# Mutating an antibody Fv against a putative pre-16S rRNA nuclease

The starting design is an antibody Fv set against a putative pre-16S rRNA nuclease from the Parcubacteria group. All structures and binding effects here are computed, not measured.

Target: MRYLGIDYGRRRIGVAYSDEEGRIAFPDRVIAAGRDEAAIKEIVRLVSGAGAKEIVIGLPLGLDGKETEESGRVRAFARSLGQAAQLPVHLENEILTSRMATHVGVAKEMRDAASAAFILQSYLDKENRS

Starting design: VH: QVQLQESGPGLVKPSQTLSLTCTVSAYSITSIYEWNWIRQHPGKGLEWIGYIESGESTNYNPSLKSRVTISRDTSKNQFSLKLSSVTAADTAVYYCARSKTLFIPDSWGQGTTLTVSS VL: DIQMTQSPSSLSASVGDRVTITCRASQNINIFVAWYQQKPGKVPKPLIYSNSRLFSGVPSRFSGSGSGTDFTLTISSLQPEDVATYFCHQFSELPLTFGAGTKLELK

Structure prediction before any mutation:
């Protein structure tokens, strides 16, 4: 089963894929966030092209553990994406992985894709241990 | 594995307010998930009451919205249901449940029976 | 609200039988259906999400099919432990709604 991982940001959206068995996440690309409708159309094309069957999206929380305005925007995006892609959307806590993405030899233009891969890998690790 | 446990009074008189609490273990209720209340009427199917998100945003079944409040207590890792002006029609088993996938309750508590009787 | 109509309301089958339970939505819900199993005295257990995806730990004899408004849960070879009530659930829109259930018994 192939998963698509999403790190939604105001300006850029990171995309990652899993292997067919849903064990290992790979960074794929970064797309412009722009308007949600346009970003959703692009992701739906990627889903169809890759044969993805499930979506994982990271949801950021504030330092106090509460949702922020950004968290609410990500939830709204996730709902719209799930409807448009006709796929289940799994929520994953967005761990602050930006330090790893920016400090571990990752090209600047691929940092959001690396973050999406970390989010997706975290989800897959939990699912494969149960 | 997330574990959820309902607690409440078991018996409530008509017109009173039902108050139930769900204690969550293994995960914080400030996690990104949806935290649901669902009830099962005697001899009938399941009815979704509503949920609270980690940011305290709520969504309620329109049929119950005027009588329902779902809230949380992060210090106790609990979320609660209040249902006002109960009648015999509110007699049911009440479950709390978590949705890891949007709108899909996937982990359920054991349920607690509430009877509304004079 | 989206109504979920389940049929049959009850059925009896023998061990090894192929069992089919249906659910119809009052409007198009695409693939946004889930199925739950509730054994007597137990809490509902998720079986299938998004029409055809098995939850972790669910035996492969369970399968789901359909799209749009008509959905089917199939047990390819009934086992004694499958005695339960089965519910469908739509998650296309709020409020979340459930079918009335199908009670499955052994002959």
């Amino acid at each position: 089963m192939r998963y698509l991982g999403i790190d939604y940001g105001r300006r850029r959206i990171g995309v990652a894929y899993s292997d067919e068995e849903g064990r290992i996440a790979f960074p794929d690309r970064v797309i412009a966030a722009g308007r949600d409708e346009a970003a959703i159309k692009e992701i739906v094309r990627l889903v169809s092209g890759a044969g993805a069957k499930e979506i994982v999206i990271g949801l950021p929380l504030g330092l106090d553990g509460k949702e922020t305005e950004e968290s609410g925007r990500v939830r709204a995006f996730a709902r719209s994406l799930g409807q448009a892609a006709q796929l289940p959307v799994h929520l994953e806590n967005e761990i602050l992985t930006s330090r790893m993405a920016t400090h571990v030899g990752v090209a600047k233009e691929m940092r959001d894709a690396a973050s999406a891969a970390f989010i997706l890998q975290s989800y897959l690790d939990k699912e494969n241990r149960s | 594995q997330v574990q959820l446990q309902e607690s409440g009074p078991g018996l409530v008189k008509p017109s009173q307010t039902l108050s139930l609490t769900c204690t969550v273990s293994a995960y914080s209720i400030t996690s990104i998930y949806e935290w649901n209340w669902i009830r099962q009427h005697p001899g009938k199917g399941l009815e979704w009451i509503g949920y609270i998100e980690s940011g305290e945003s709520t969504n309620y079944n329109p049929s119950l919205k005027s009588r329902v409040t779902i809230s949380r207590d992060t210090s106790k890792n609990q979320f609660s249901l209040k249902l006002s002006s109960v009648t015999a029609a509110d007699t049911a088993v009440y479950y709390c449940a978590r949705s890891k996938t949007l709108f899909i309750p996937d982990s359920w508590g054991q349920g607690t029976t509430l009877t509304v009787s004079s | 609200d989206i109504q979920m109509t389940q049929s049959p309301s009850s059925l009896s089958a023998s061990v090894g039988d192929r069992v089919t339970i249906t659910c119809r939505a009052s409007q198009n819900i695409n693939i946004f259906v889930a199925w739950y199993q509730q054994k007597p005295g137990k809490v509902p257990k998720p079986l299938i999400y998004s029409n055809s995806r098995l939850f972790s730990g669910v035996p492969s004899r369970f399968s789901g099919s359909g799209s749009g408004t008509d959905f089917t849960l199939t047990i390819s070879s009934l086992q004694p432990e499958d005695v339960a009530t089965y519910f469908c659930h739509q998650f296309s829109e709020l409020p979340l709604t459930f079918g009335a259930g199908t009670k499955l018994e052994l002959k």

Heavy chain (HC) and light chain (LC) residues are numbered sequentially along each chain. Residues without a chain label belong to the target.

CDR-H3 pairs backbone to backbone with the target strand at V89 and L91, and leans on the helix carrying A78 and R79. CDR-H1 rests against L59, L61 and L91, while the LC covers Q83, Q86, P88 and E54. Each mutant is made from the incumbent, the best design so far, and compared with it.

## 1. T to F at HC position 101, F to N at LC position 32

HC T101 hydrogen-bonds to and lies against H90, and LC F32 rests on Q83 and Q86. Is this mutant predicted to bind more tightly than the incumbent?

No; predicted binding is weaker, and no reliable pose emerges. Losing either the threonine hydroxyl or the LC aromatic ring could be responsible.

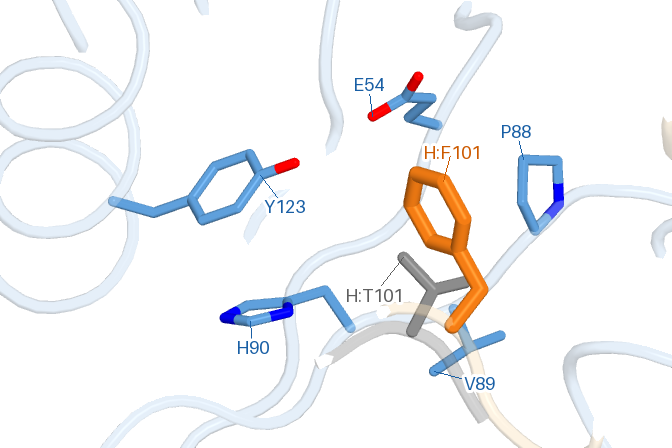
T to F at HC position 101 near P88, V89 and H90, with the old side chain gray, the new one orange and target residues blue. Only one of the repeated predictions is pictured each time, with dashes for its possible hydrogen bonds; the text follows the consensus of the predictions, so the two can differ.

## 2. I to V at HC position 32

HC I32 sits against L59, L61, L91, E92 and N93, and its backbone hydrogen-bonds to R75. Would valine likely compromise the hold on the target?

Unlikely; the predicted hold tightens greatly, and this mutant becomes the incumbent. Valine keeps those contacts and adds a backbone hydrogen bond to N93. Being one carbon smaller probably lets the loop settle closer.

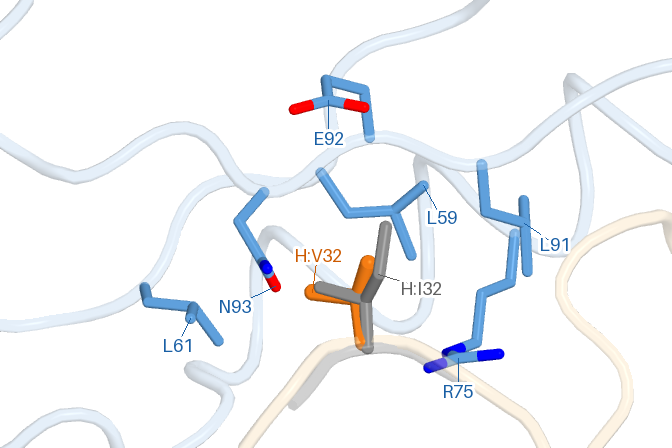
I to V at HC position 32, with L59, L61, R75, L91, E92 and N93.

## 3. Y to S at HC position 33

HC Y33 only grazes R75, L91 and N93. Is the predicted effect on affinity positive, negative or null?

Strongly negative, with no dependable pose. Such light contacts do not explain the loss, though the ring may brace the binder's own loops.

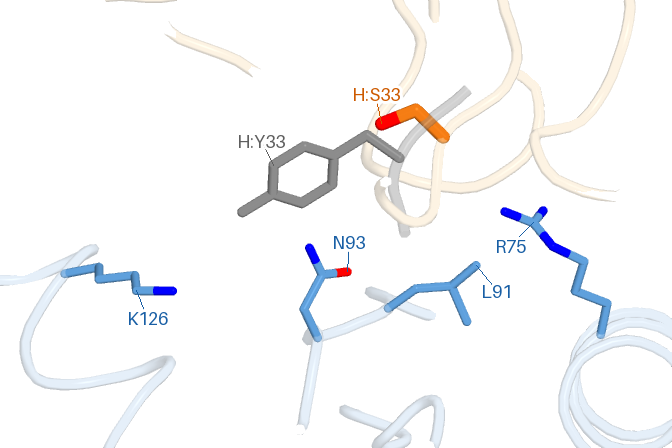
Y to S at HC position 33, with R75, L91, N93 and K126.

## 4. F to Q at HC position 103, F to T at LC position 32

HC F103 lies on R79, and LC F32 on Q83 and Q86. Where does this mutant land in predicted binding?

Below the incumbent. HC Q103 scarcely reaches R79, LC T32 meets Q86 and L87, and the pose shifts. The LC gains hydrogen bonds to Q86, but the bonds from HC V32 to N93 and HC K100 to L91 vanish, apparently a poor trade. Neither mutation can be singled out.

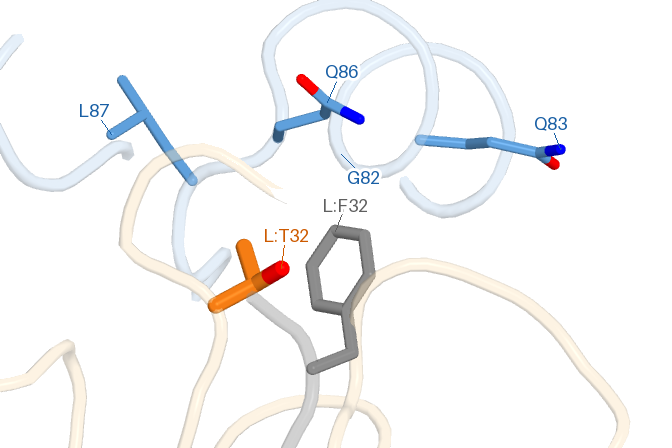
F to T at LC position 32, with G82, Q83, Q86 and L87.

## 5. S to I at LC position 50

LC S50 sits against P88. Does isoleucine render the binder less effective in the prediction?

Yes, far less effective, and no trustworthy pose is found. A side chain branched so near the backbone may not fit beside the proline.

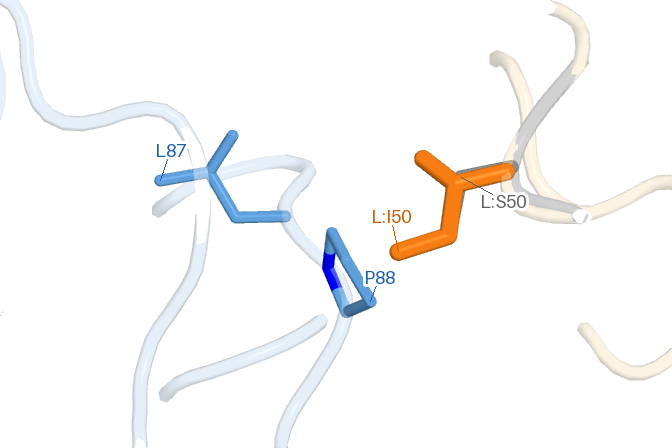
S to I at LC position 50, laid onto the earlier design's pose, with L87 and P88.

## 6. S to M at LC position 50

The serine against P88 now gives way to a long, unbranched side chain. Is that predicted to help or hurt?

It hurts. Methionine reaches Q86, L87 and P88, but LC Y49 stops packing against E54 and H90. Flexibility may make it less damaging than isoleucine, yet both results suggest that space is short.

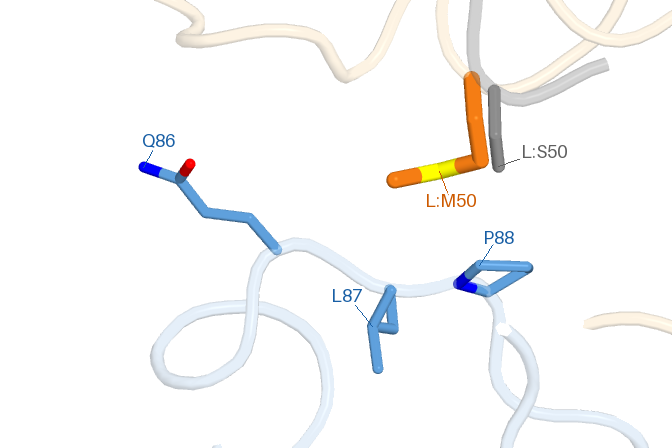
S to M at LC position 50, with Q86, L87 and P88.

## 7. N to G at LC position 30, S to N at LC position 92

LC N30 rests on Q86, and the backbone of LC S92 hydrogen-bonds to Q83. Is tighter binding predicted?

Yes, and both mutations pass into the new incumbent. LC N92 adds a side-chain hydrogen bond to Q83. LC G30 hardly touches Q86, but neighbouring LC I31 gains a backbone bond to it, perhaps because glycine frees the loop. Either mutation could account for the gain.

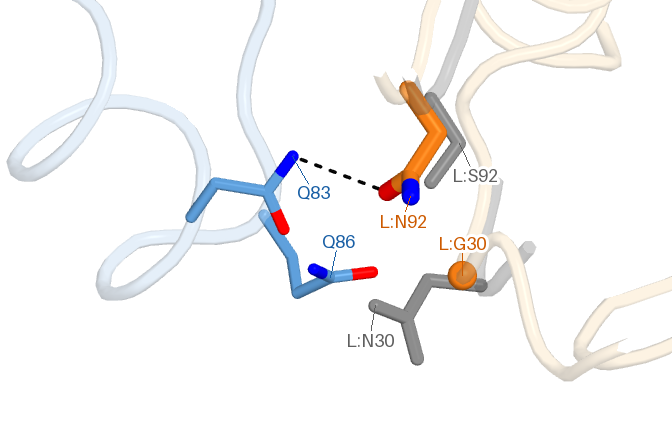
S to N at LC position 92 and N to G at LC position 30, with Q83 and Q86.

## 8. Y to S at HC position 33

In this incumbent, HC Y33 brushes R75, L91 and K126. Would serine likely compromise the hold here?

Yes, the predicted hold weakens severely. Serine just grazes R75, and both HC V32 and HC S54 lose hydrogen bonds to that arginine. This supports the idea that tyrosine positions its neighbours.

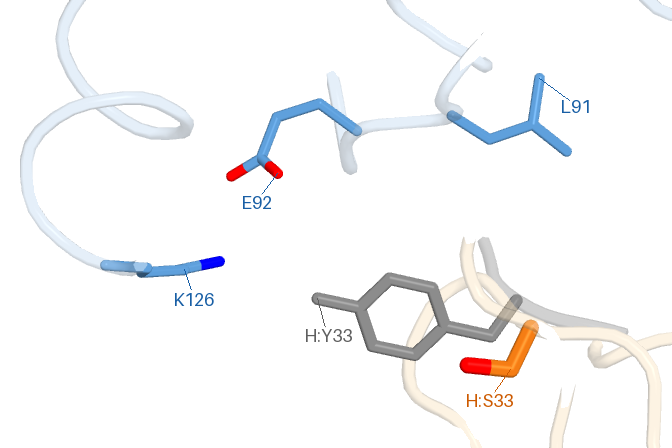
Y to S at HC position 33, with L91, E92 and K126.

## 9. V to Y at HC position 32, G to K at HC position 55

HC V32 nestles against L59, L91, E92 and N93, with backbone bonds to R75 and N93. The backbone of HC G55 bonds to T68. Is the computed effect on affinity positive, negative or null?

Strongly negative. Tyrosine keeps the packing and bonds to the backbone of E92 and N93, but lysine only skims E67. The T68 bond goes, as does the one from HC S54 to R75. Either the bulky ring or the loss of glycine may strain the loops.

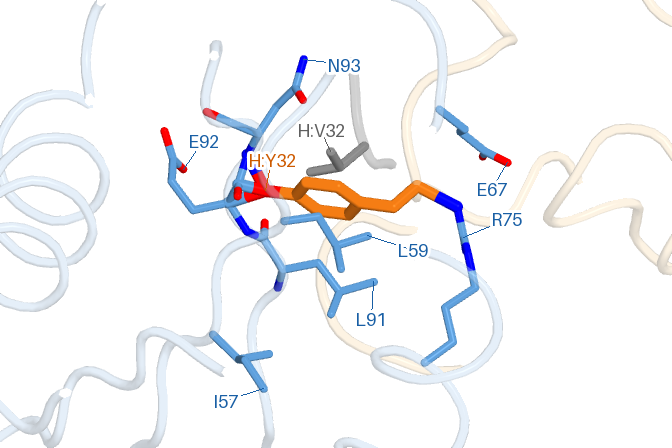
V to Y at HC position 32, with L59, R75, L91, E92 and N93.

## 10. K to D at HC position 100

HC K100 pairs with the backbone of L91 and forms a salt bridge with E127. Where does the aspartate mutant land?

Far below the incumbent in predicted binding, with no credible pose. Aspartate cannot make that salt bridge and would probably repel E127.

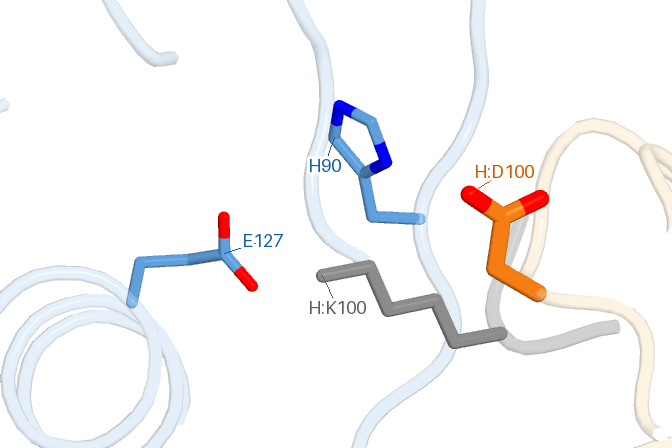
K to D at HC position 100, laid onto the earlier design's pose, with H90 and E127.

## 11. E to F at HC position 34

HC E34 makes only glancing contact with R75. Is phenylalanine expected to make the binder less effective?

Yes, much less, and the pose is uncertain. Direct contacts explain little. The ring may crowd the loop bases, or the negative charge near R75 may be missed.

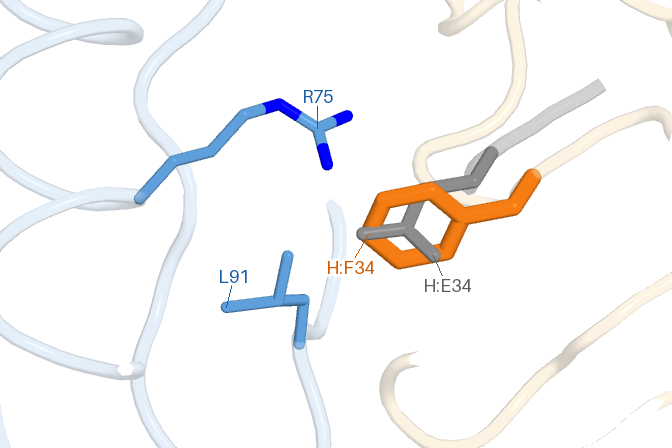
E to F at HC position 34, with R75 and L91.

## 12. V to I at HC position 32, Y to L at HC position 33

HC V32 occupies the patch around L59 and L91, while HC Y33 lightly touches R75, L91 and K126. Does the pair help or hurt predicted binding?

It hurts badly, leaving no reliable pose. Isoleucine has already fared worse than valine here, so leucine's own effect is unknown.

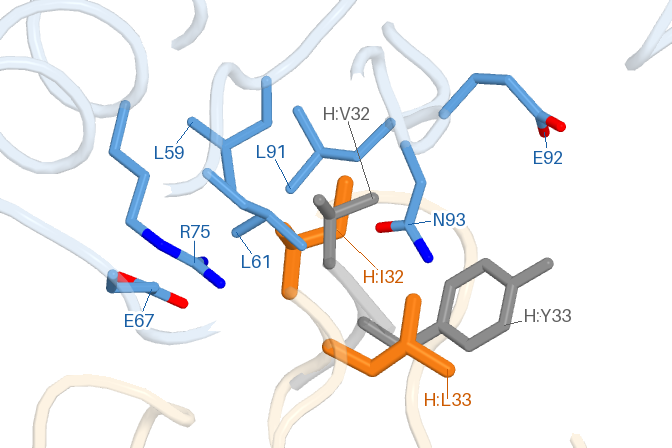
V to I at HC position 32 and Y to L at HC position 33, with L59, R75, L91 and N93.

## 13. F to S at LC position 32, E to S at LC position 93

LC F32 covers Q83 and Q86, while LC E93 has no lasting target contact. Does this mutant bind more tightly in the prediction?

No; binding is far weaker. LC S32 bonds to the Q86 backbone and LC S93 meets Q83, but the pose shifts, breaking the same HC bonds to L91 and N93 as in mutant 4. Both mutants lack LC F32, suggesting that its ring steadies the pose, though neither isolates it.

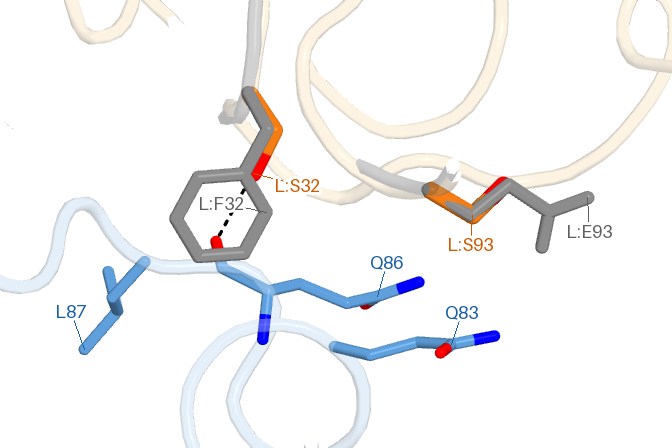
F to S at LC position 32 and E to S at LC position 93, with the old binder laid onto the new pose beside Q83, Q86 and L87.

## 14. N to L at LC position 92

LC N92 hydrogen-bonds to Q83 through both backbone and side chain. Would leucine likely compromise the hold?

Unlikely; the predicted hold stays about the same, and the incumbent keeps asparagine. Leucine retains the backbone bond and lies against Q83, so the side-chain bond appears replaceable.

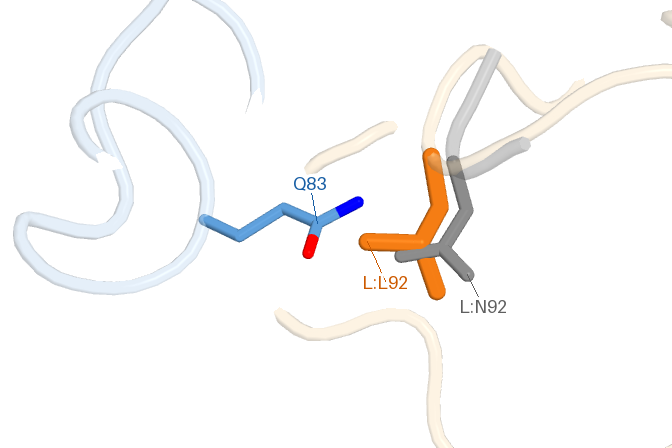
N to L at LC position 92, with Q83.

## 15. S to G at HC position 54, L to I at HC position 102

HC S54 hydrogen-bonds to R75. HC L102 rests on A78, R79 and L91 and pairs with the V89 backbone. Is the predicted effect on affinity positive, negative or null?

Positive, and both mutations are carried forward. Isoleucine keeps leucine's contacts and also packs against V89. Glycine gives up the R75 bond, while HC G55 gains a backbone bond to E67 and HC V32 now touches it. A snugger fit, a freer CDR-H2 or both may be responsible.

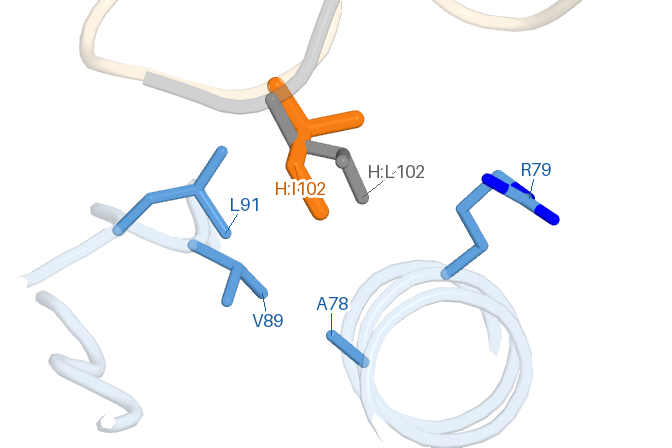
L to I at HC position 102, with A78, R79, V89 and L91.

## 16. V to K at HC position 32, F to Q at HC position 103

HC V32 contacts L59, L61, E67 and L91 through N93, and bonds to R75. HC F103 lies on R79. Where does this mutant land in the prediction?

Far below the incumbent, without a dependable pose. A charge among leucines is probably costly, but the glutamine also appears in weaker mutant 4 and may contribute.

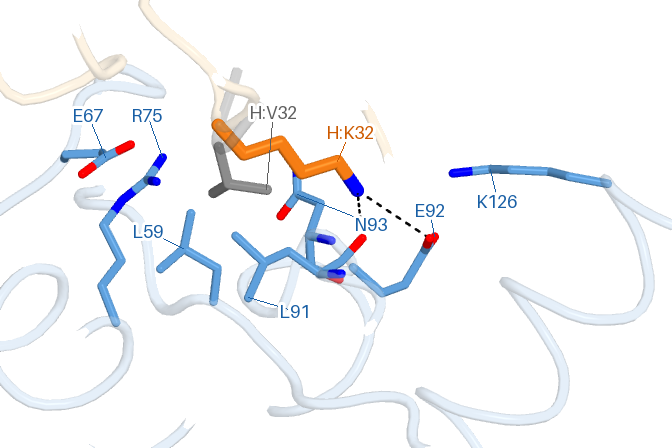
V to K at HC position 32, with L59, E67, R75, L91 and N93.

## 17. R to E at LC position 53

LC R53 forms a salt bridge with E54 but sits near the like-charged R2. Does reversing its charge render the binder less effective?

No; it is predicted to be about equally effective, and arginine stays. Glutamate bridges to R2 but sits near E54, so attraction and repulsion seem simply to swap partners.

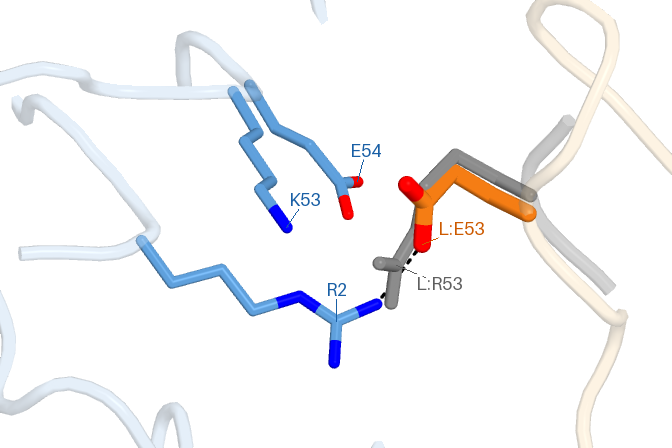
R to E at LC position 53, with R2, K53 and E54.

## What does this target want from a binder?

The best design overall is mutant 15, predicted to bind far better than the start. It carries HC V32, G54 and I102 with LC G30 and N92.

Final design: VH: QVQLQESGPGLVKPSQTLSLTCTVSAYSITSVYEWNWIRQHPGKGLEWIGYIEGGESTNYNPSLKSRVTISRDTSKNQFSLKLSSVTAADTAVYYCARSKTIFIPDSWGQGTTLTVSS VL: DIQMTQSPSSLSASVGDRVTITCRASQNIGIFVAWYQQKPGKVPKPLIYSNSRLFSGVPSRFSGSGSGTDFTLTISSLQPEDVATYFCHQFNELPLTFGAGTKLELK

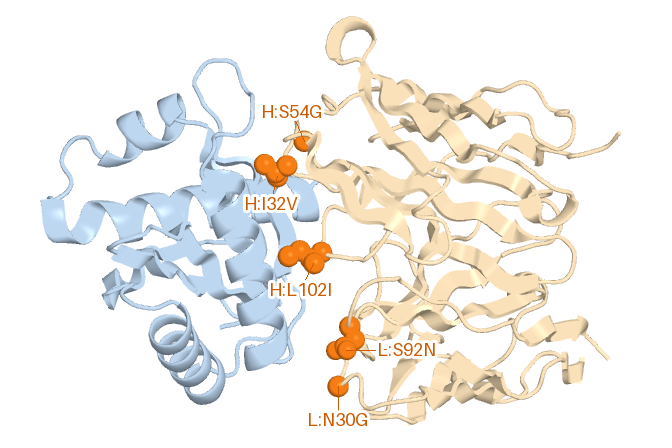
The whole final complex, with the target pale blue, the binder pale orange and side chains that differ from the start as orange spheres.

The predictions favor a compact hydrophobic valine at HC position 32, against L59 and L91, and a CDR-H3 paired with the target strand. In that loop, HC K100 supplies a positive charge for E127, HC T101 a hydroxyl for H90, and HC I102 a nonpolar fit between strand and helix.

They also favor keeping HC Y33 and E34 despite their sparse contacts, and a small serine at LC position 50 beside P88. The rings of HC F103 and LC F32 look worth retaining, and the two new glycines accompany gains, although all four are tested only in pairs. LC position 92 accepts asparagine or leucine, and LC position 53 either charge.

The things to avoid are bulk at HC positions 32 and 34 or LC position 50, an acid facing E127, a small replacement for HC Y33, and new contacts that cost the backbone bonds to L91 and N93.